Engineer: The target is the pentacotripeptide-repeat region of a PRORP domain-containing protein from Rozella allomycis.

Target sequence: MMHKSIAIEEDIQTSLIRLNALSFLGQSDEIMKIISSTWSIYVKSLSYDKSKPVSSIIHAMNDIMELQKTRYPHENIDAAISSCIDGMGFKKAGYELEEMWMKLKKSYVLNENAYNSAIEAFCRLKKQGRVIDLLVEMKKNKINLNDKTIYSFSVFLKDAHPNVYKEALDKIKE

Starting minibinder: MSRKELVEEMIQKIKAKLKVLKKKNPKKYKKLKPLLKKLIKLSKKMNKSDDDDEIDKLYDKAADIENKINIIYYA

This is the structural model for those sequences.
Amino acid sequence: MMHKSIAIEEDIQTSLIRLNALSFLGQSDEIMKIISSTWSIYVKSLSYDKSKPVSSIIHAMNDIMELQKTRYPHENIDAAISSCIDGMGFKKAGYELEEMWMKLKKSYVLNENAYNSAIEAFCRLKKQGRVIDLLVEMKKNKINLNDKTIYSFSVFLKDAHPNVYKEALDKIKE
Amino acid sequence: MSRKELVEEMIQKIKAKLKVLKKKNPKKYKKLKPLLKKLIKLSKKMNKSDDDDEIDKLYDKAADIENKINIIYYA
């Protein structure tokens, strides 16, 4: 994980110029492809940049949600959502993660990648009990619990919190 | 949603968990009841406060208690 954020930011600015040109030319399919990649990369760059506060991720995600709702309503932002959640975990932003999680659930149907990112983020925050809540929620919403889900909580729980780890495995089997 | 509102939501979720637990696992219920009372006390103190720094600190304490409750509840 290296700070290539200057190069990523230049790529994003170039992509925004391309988006304006493509919008003028009516190239909606190509715009959708660029938008999804650009949003995810931008949020990821903020997440890995140690000089950027969690508020920069929040502002970016709020802007992306507004753009998606008002201008690109059919565009998929799942990768940006996962990058946002990852970044809040990296920056240890517990309150901000809970607030954003609830906001995202009101507006979007969250997928397995978002839940796996949340599991890892709450583990980094030392909120191991929230991992069980998330697994229960995934089961209720019929979201696929896969090997990535198991890996995500195993790395943090298996040795350090073995009782929580066993409960998490039990929730997967139920 | 504010820090005050998040703690109120924590309390409501935990109350629902404990209502079921009272009959199914009285030992857990007995362990968890004092933690819920402490969380409610923190919520009341947050609601009376006008100091944003105090509210932030009380929220952090409430989040720590919520995590302890969840670990015991799911253990």
């Amino acid at each position: 994980m290296m700070h290539k954020s200057i190069a990523i930011e230049e790529d994003i600015q170039t992509s925004l110029i391309r988006l304006n040109a493509l919008s003028f030319l009516g190239q909606s399919d190509e715009i959708m492809k660029i938008i999804s990649s650009t949003w995810s990369i931008y949020v990821k760059s903020l997440s890995y940049d140690k000089s950027k506060p969690v508020s920069s991720i929040i502002h970016a995600m709020n802007d992306i949600m507004e753009l998606q709702k008002t201008r690109y309503p059919h565009e998929n932002i799942d990768a940006a959502i996962s990058s946002c959640i990852d970044g809040m975990g990296f920056k240890k932003a517990g309150y901000e993660l809970e607030e954003m999680w609830m906001k995202l659930k009101k507006s979007y149907v969250l997928n397995e990648n978002a839940y796996n990112s949340a599991i890892e983020a709450f583990c980094r925050l030392k909120k191991q009990g929230r991992v069980i809540d998330l697994l229960v929620e995934m089961k209720k919403n019929k979201i696929n619990l896969n090997d990535k889900t198991i890996y995500s909580f195993s790395v943090f729980l298996k040795d350090a919190h073995p009782n929580v780890y066993k409960e998490a495995l039990d929730k997967i089997k139920e | 949603m504010s820090r005050k509102e998040l703690v109120e939501e924590m309390i409501q979720k935990i109350k629902a968990k404990l209502k079921v637990l009272k009959k199914k696992n009285p030992k857990k219920y007995k362990k968890l009841k004092p933690l819920l009372k402490k969380l409610i006390k923190l919520s009341k103190k947050m609601n009376k406060s006008d100091d944003d720094d105090e509210i932030d600190k009380l929220y952090d304490k409430a989040a720590d208690i919520e995590n302890k409750i969840n670990i015991i509840y799911y253990a």

Analyst: The structures and binding outcomes here are all predicted from modelled complexes, not measured.

Engineer: What happens with binder edits methionine 1 to phenylalanine, glutamate 9 to arginine and tyrosine 74 to arginine?

Analyst: The modelled interaction gets weaker, and the mutant cannot be placed reliably. In the parent sequence, Met1 contacts target Tyr95 and Met102, while Glu9 grazes Met102. Tyr74, on helix 3, lies against target Ile132 and Glu167 and hydrogen-bonds to Asp133. Losing that ring may hurt, but no edit is isolated.

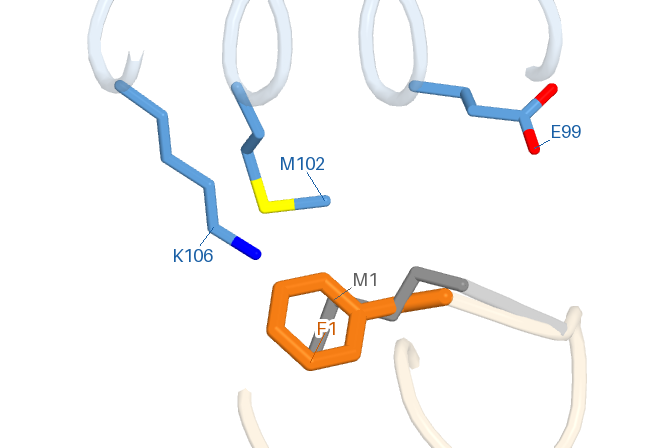
Methionine 1 to phenylalanine, overlaid on the parent pose near Glu99, Met102 and Lys106, with the old side chain gray, the new one orange and target residues blue. Throughout, dashed lines are the polar contacts of just the one model drawn; the description keeps to bonds found in a majority of the models.

Engineer: And leucine 6 to arginine, glutamate 9 to isoleucine and tyrosine 59 to threonine?

Analyst: Again the modelled interaction weakens, with no dependable pose. Binder Leu6 on helix 1 and Tyr59 on helix 3 both rest against target Tyr95. Charging one and shrinking the other plausibly strips that ring of its hydrophobic cover.

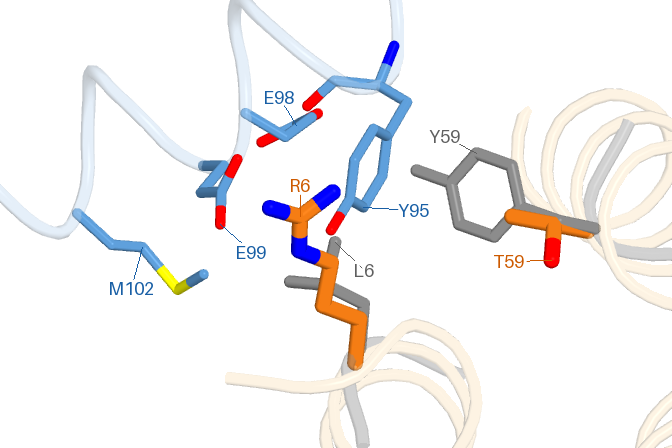
Leucine 6 to arginine and tyrosine 59 to threonine, overlaid on the parent pose near Tyr95, Glu98, Glu99 and Met102.

Engineer: What about arginine 3 to tyrosine with asparagine 70 to leucine?

Analyst: The modelled interaction becomes much stronger, and this mutant is now the parent sequence. Binder Tyr3 meets target Tyr95, as the arginine did. Where Asn70 touched only target Gly129, Leu70 also reaches Arg130 and Asp133, and binder Tyr74 gains target Val136. Leucine may fit well over the nonpolar parts of those residues, though either edit could be responsible.

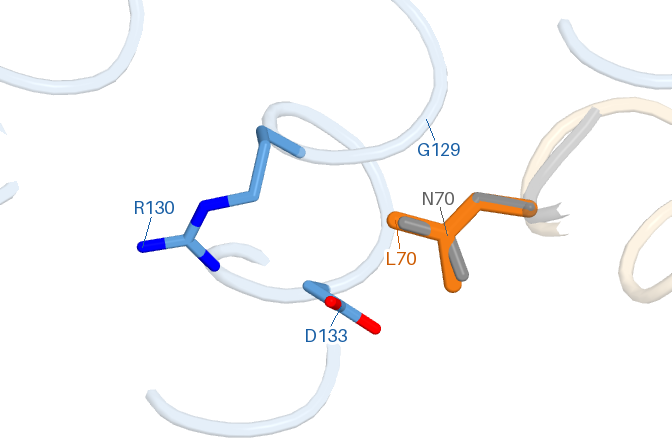
Asparagine 70 to leucine, beside target Gly129, Arg130 and Asp133.

Engineer: How about leucine 6 to threonine and tyrosine 74 to serine?

Analyst: That makes the modelled interaction far weaker and the placement uncertain. Binder Leu6 was touching target Tyr95, Glu98 and Glu99, and Tyr74 covered Ile132, Asp133 and Val136. Small polar replacements probably leave both patches underfilled.

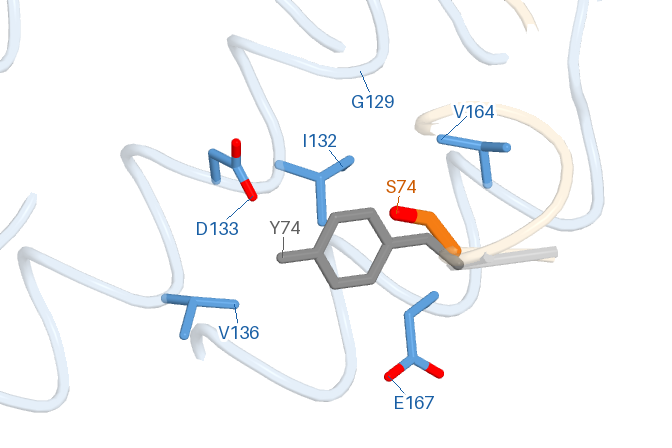
Tyrosine 74 to serine, overlaid on the parent pose near Ile132, Asp133 and Val136.

Engineer: What does glutamate 9 to glycine do alone?

Analyst: The modelled interaction is essentially unchanged, so the parent sequence stays. Binder Glu9 only brushed target Met102, and glycine makes no lasting contact. This side chain seems to contribute little here.

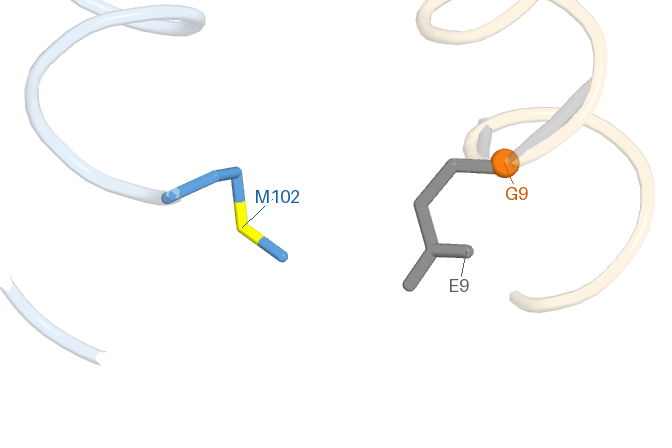
Glutamate 9 to glycine, near target Met102.

Engineer: Suppose we take tyrosine 3 to glutamine, asparagine 67 to glycine and tyrosine 74 to phenylalanine?

Analyst: A much weaker modelled interaction results, without a trustworthy pose. Binder Asn67 was hydrogen-bonding to target Gln128 and the backbone of Lys126, Gln128 and Gly129, which glycine has no side chain to do. Phenylalanine lacks the hydroxyl for bonding to target Asp133, and glutamine offers Tyr95 no ring. Any of these could matter.

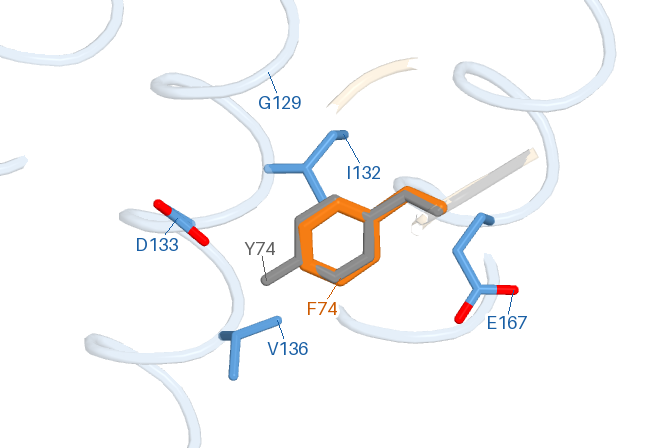
Tyrosine 74 to phenylalanine, overlaid on the parent pose near Ile132, Asp133 and Val136.

Engineer: And leucine 70 to isoleucine, isoleucine 71 to valine and tyrosine 74 to arginine?

Analyst: The modelled interaction weakens sharply, and no reliable arrangement emerges. These helix 3 residues covered target Gln128, Gly129, Arg130, Ile132, Asp133 and Val136. Earlier branching at 70, a shorter chain at 71 and a charge replacing the ring at 74 may together spoil the fit.

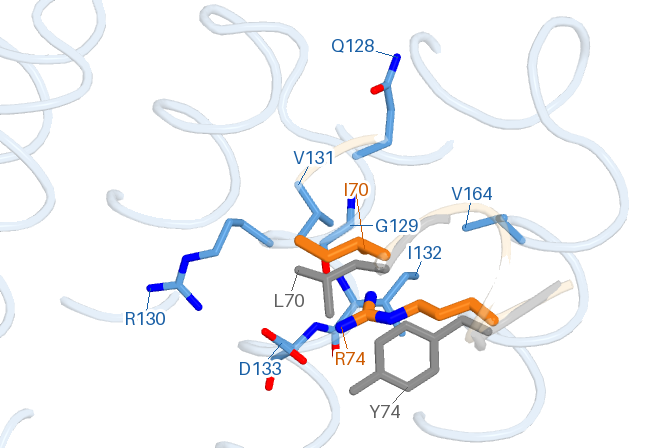
Tyrosine 74 to arginine and leucine 70 to isoleucine, overlaid on the parent pose near Gly129, Arg130, Ile132 and Asp133.

Engineer: What comes of serine 2 to glycine?

Analyst: It strengthens the modelled interaction and joins the parent sequence. Both residues, in the binder's opening loop, only skim target Tyr95 and Glu99, so contacts don't explain the gain. Extra backbone freedom might help the neighbors settle.

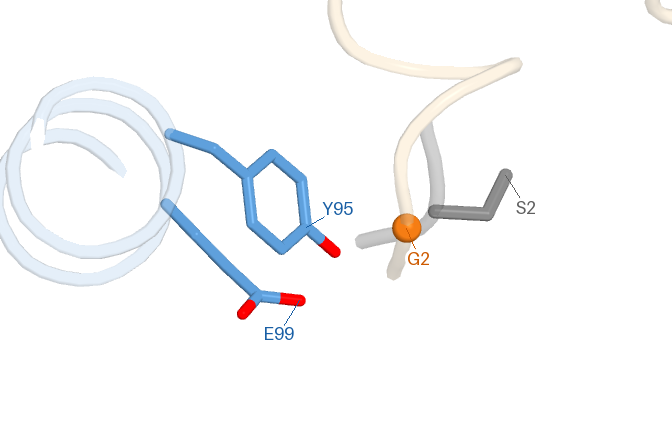
Serine 2 to glycine, near target Tyr95 and Glu99.

Engineer: And methionine 46 to leucine?

Analyst: The modelled interaction holds about level, and the edit is not kept. Neither residue at this helix 2 position has a persistent target contact. Elsewhere, binder Lys13 comes close to the similarly charged target Arg130.

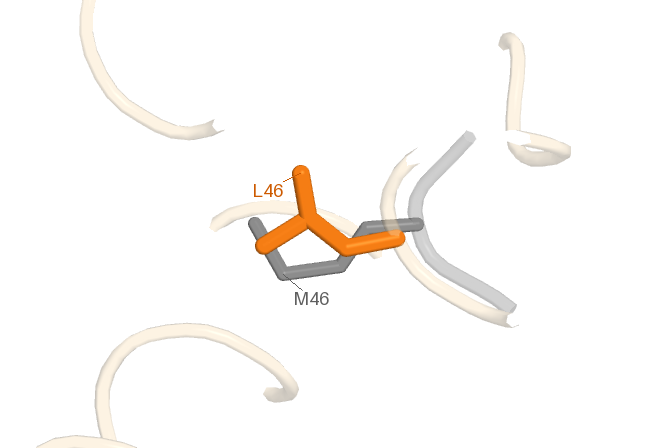
Methionine 46 to leucine, with no target residue close enough to draw.

Engineer: What about methionine 1 to tyrosine with tyrosine 74 to valine?

Analyst: The modelled interaction is far weaker, and the pose is in doubt. Binder Met1 lay against target Glu99 and Met102, where a rigid ring may fit less easily. Valine at 74 is short and has no hydroxyl for target Asp133, another plausible cost.

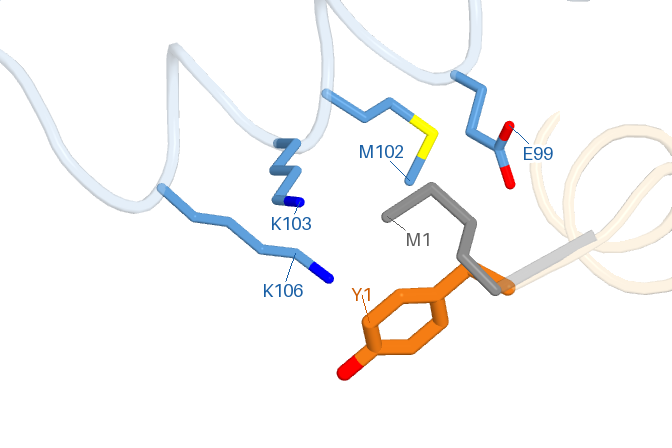
Methionine 1 to tyrosine, overlaid on the parent pose near Glu99, Met102, Lys103 and Lys106.

Engineer: How do lysine 13 to glutamine, methionine 46 to leucine and aspartate 56 to alanine fare?

Analyst: The modelled interaction gets stronger, and all three enter the parent sequence. None of these positions holds a steady target contact before or after, so the reason is unclear. Gln13 might avoid repulsion from target Arg130, and Ala56 might stabilize helix 3. Leu46 alone made little difference.

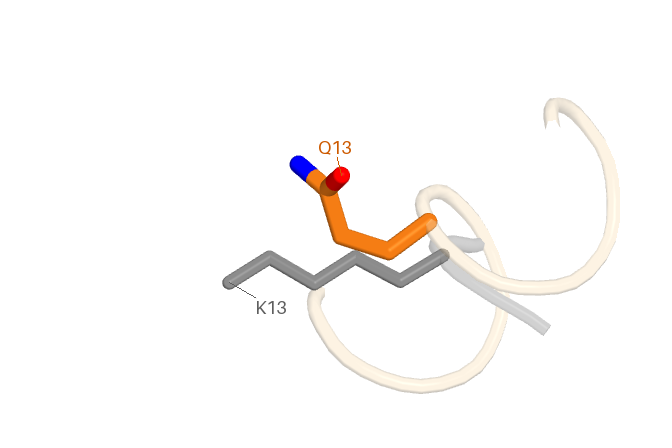
Lysine 13 to glutamine, with no target residue near enough to show.

Engineer: What if we take leucine 6 to methionine, leucine 70 to methionine and isoleucine 71 to leucine?

Analyst: The modelled interaction gets much weaker. Binder Met6 keeps target Tyr95, Glu98 and Met102 but loses Glu99. Met70 retains only Gly129, and Leu71 keeps Gln128 but loses Val164. Despite new hydrogen bonds from binder Met1 and Asn67, the salt bridge from binder Asp64 to target Lys127 goes, as does the contact of binder Tyr74 with Val136. All three replacements are hydrophobic, which suggests that shape matters too.

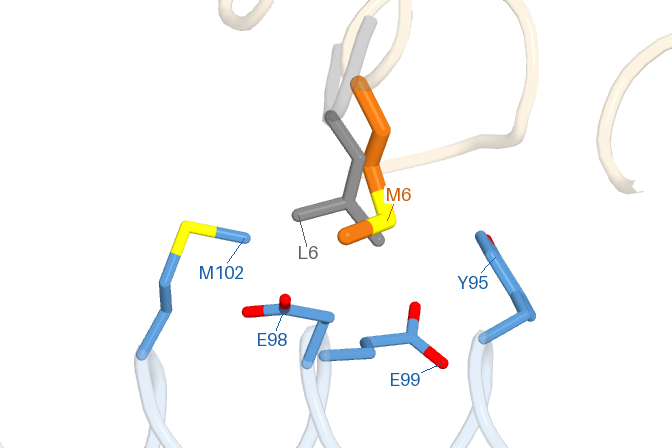
Leucine 6 to methionine, beside target Tyr95, Glu98, Glu99 and Met102.

Engineer: And tyrosine 3 to proline?

Analyst: This edit alone greatly weakens the modelled interaction. Binder Pro3 still touches target Tyr95, but the backbone hydrogen bond to it disappears, probably because proline has no amide hydrogen. Binder Glu9 also loses target Met102, and Asp64 loses Lys127, suggesting a wider shift.

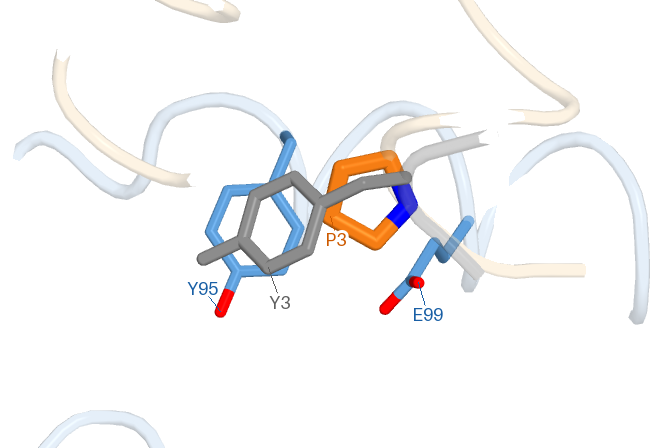
Tyrosine 3 to proline, near target Tyr95 and Glu99.

Engineer: What happens with glutamate 9 to methionine and asparagine 67 to phenylalanine?

Analyst: The modelled interaction comes out far weaker, with the binder in a different pose. Position 9 moves from target Met102 to Tyr95 and Glu98. Binder Phe67 lies against target Gly129, Ile132, Asn163, Val164 and Glu167, without the asparagine's hydrogen bonds to Gln128 and Gly129. Those bonds may have been fixing the binder's orientation.

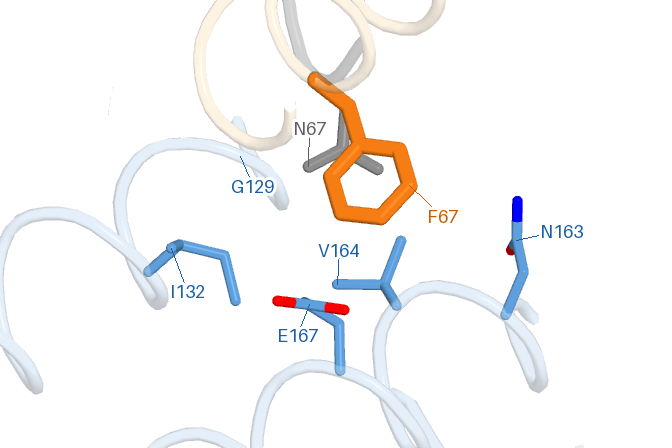
Asparagine 67 to phenylalanine, with the old binder overlaid on the new pose near Gly129, Ile132, Asn163, Val164 and Glu167.

Engineer: And tyrosine 3 to isoleucine, lysine 17 to arginine and isoleucine 71 to glutamine?

Analyst: The modelled interaction weakens greatly, leaving no credible placement. Binder Tyr3 lay against target Tyr95, Lys17 formed a salt bridge with Asp133, and Ile71 touched Gln128 and Val164. Arginine keeps the charge, so the lost ring or the polar residue at 71 seems likelier to blame, though none is isolated.

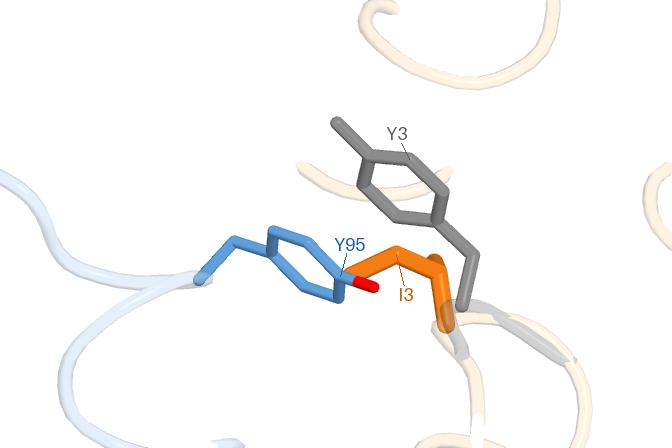
Tyrosine 3 to isoleucine, overlaid on the parent pose beside Tyr95.

Engineer: Which design is best overall?

Analyst: The one carrying Gly2, Tyr3, Gln13, Leu46, Ala56 and Leu70. Its modelled interaction is far stronger than the starting design's, and its interface is predicted with confidence.

Final sequence: MGYKELVEEMIQQIKAKLKVLKKKNPKKYKKLKPLLKKLIKLSKKLNKSDDDDEIAKLYDKAADIENKILIIYYA

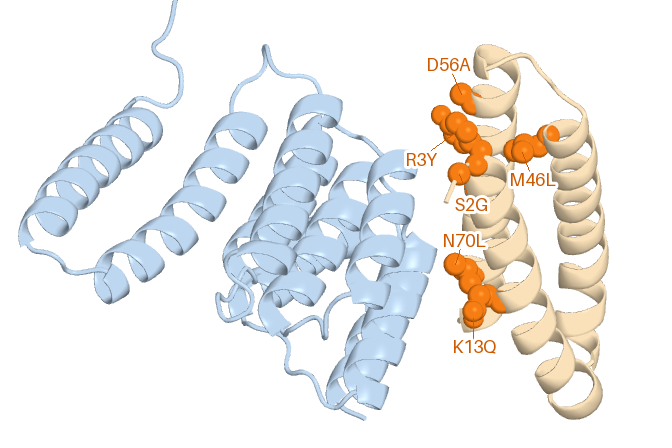
The final complex, with the target pale blue, the binder pale orange and side chains that differ from the start as orange spheres.

Engineer: So what does this target want from a binder?

Analyst: The predictions favor covering two patches. Around target Tyr95 and Met102, they favor nonpolar and aromatic side chains: binder Met1, Tyr3, Leu6 and Tyr59, with a backbone hydrogen bond available at 3 and glycine at 2.

From target Lys127 to Val136, they favor hydrogen bonding by binder Asn67, snug hydrophobic contact from Leu70 and Ile71, and the ring and hydroxyl of Tyr74. Salt bridges from binder Lys17 to target Asp133 and binder Asp64 to target Lys127 accompany these.

The predictions disfavor proline at 3, as well as mutants that replace Asn67 or Tyr74 or reshape Leu6, Leu70 and Ile71. Those latter edits always come with others, so their individual importance remains an inference.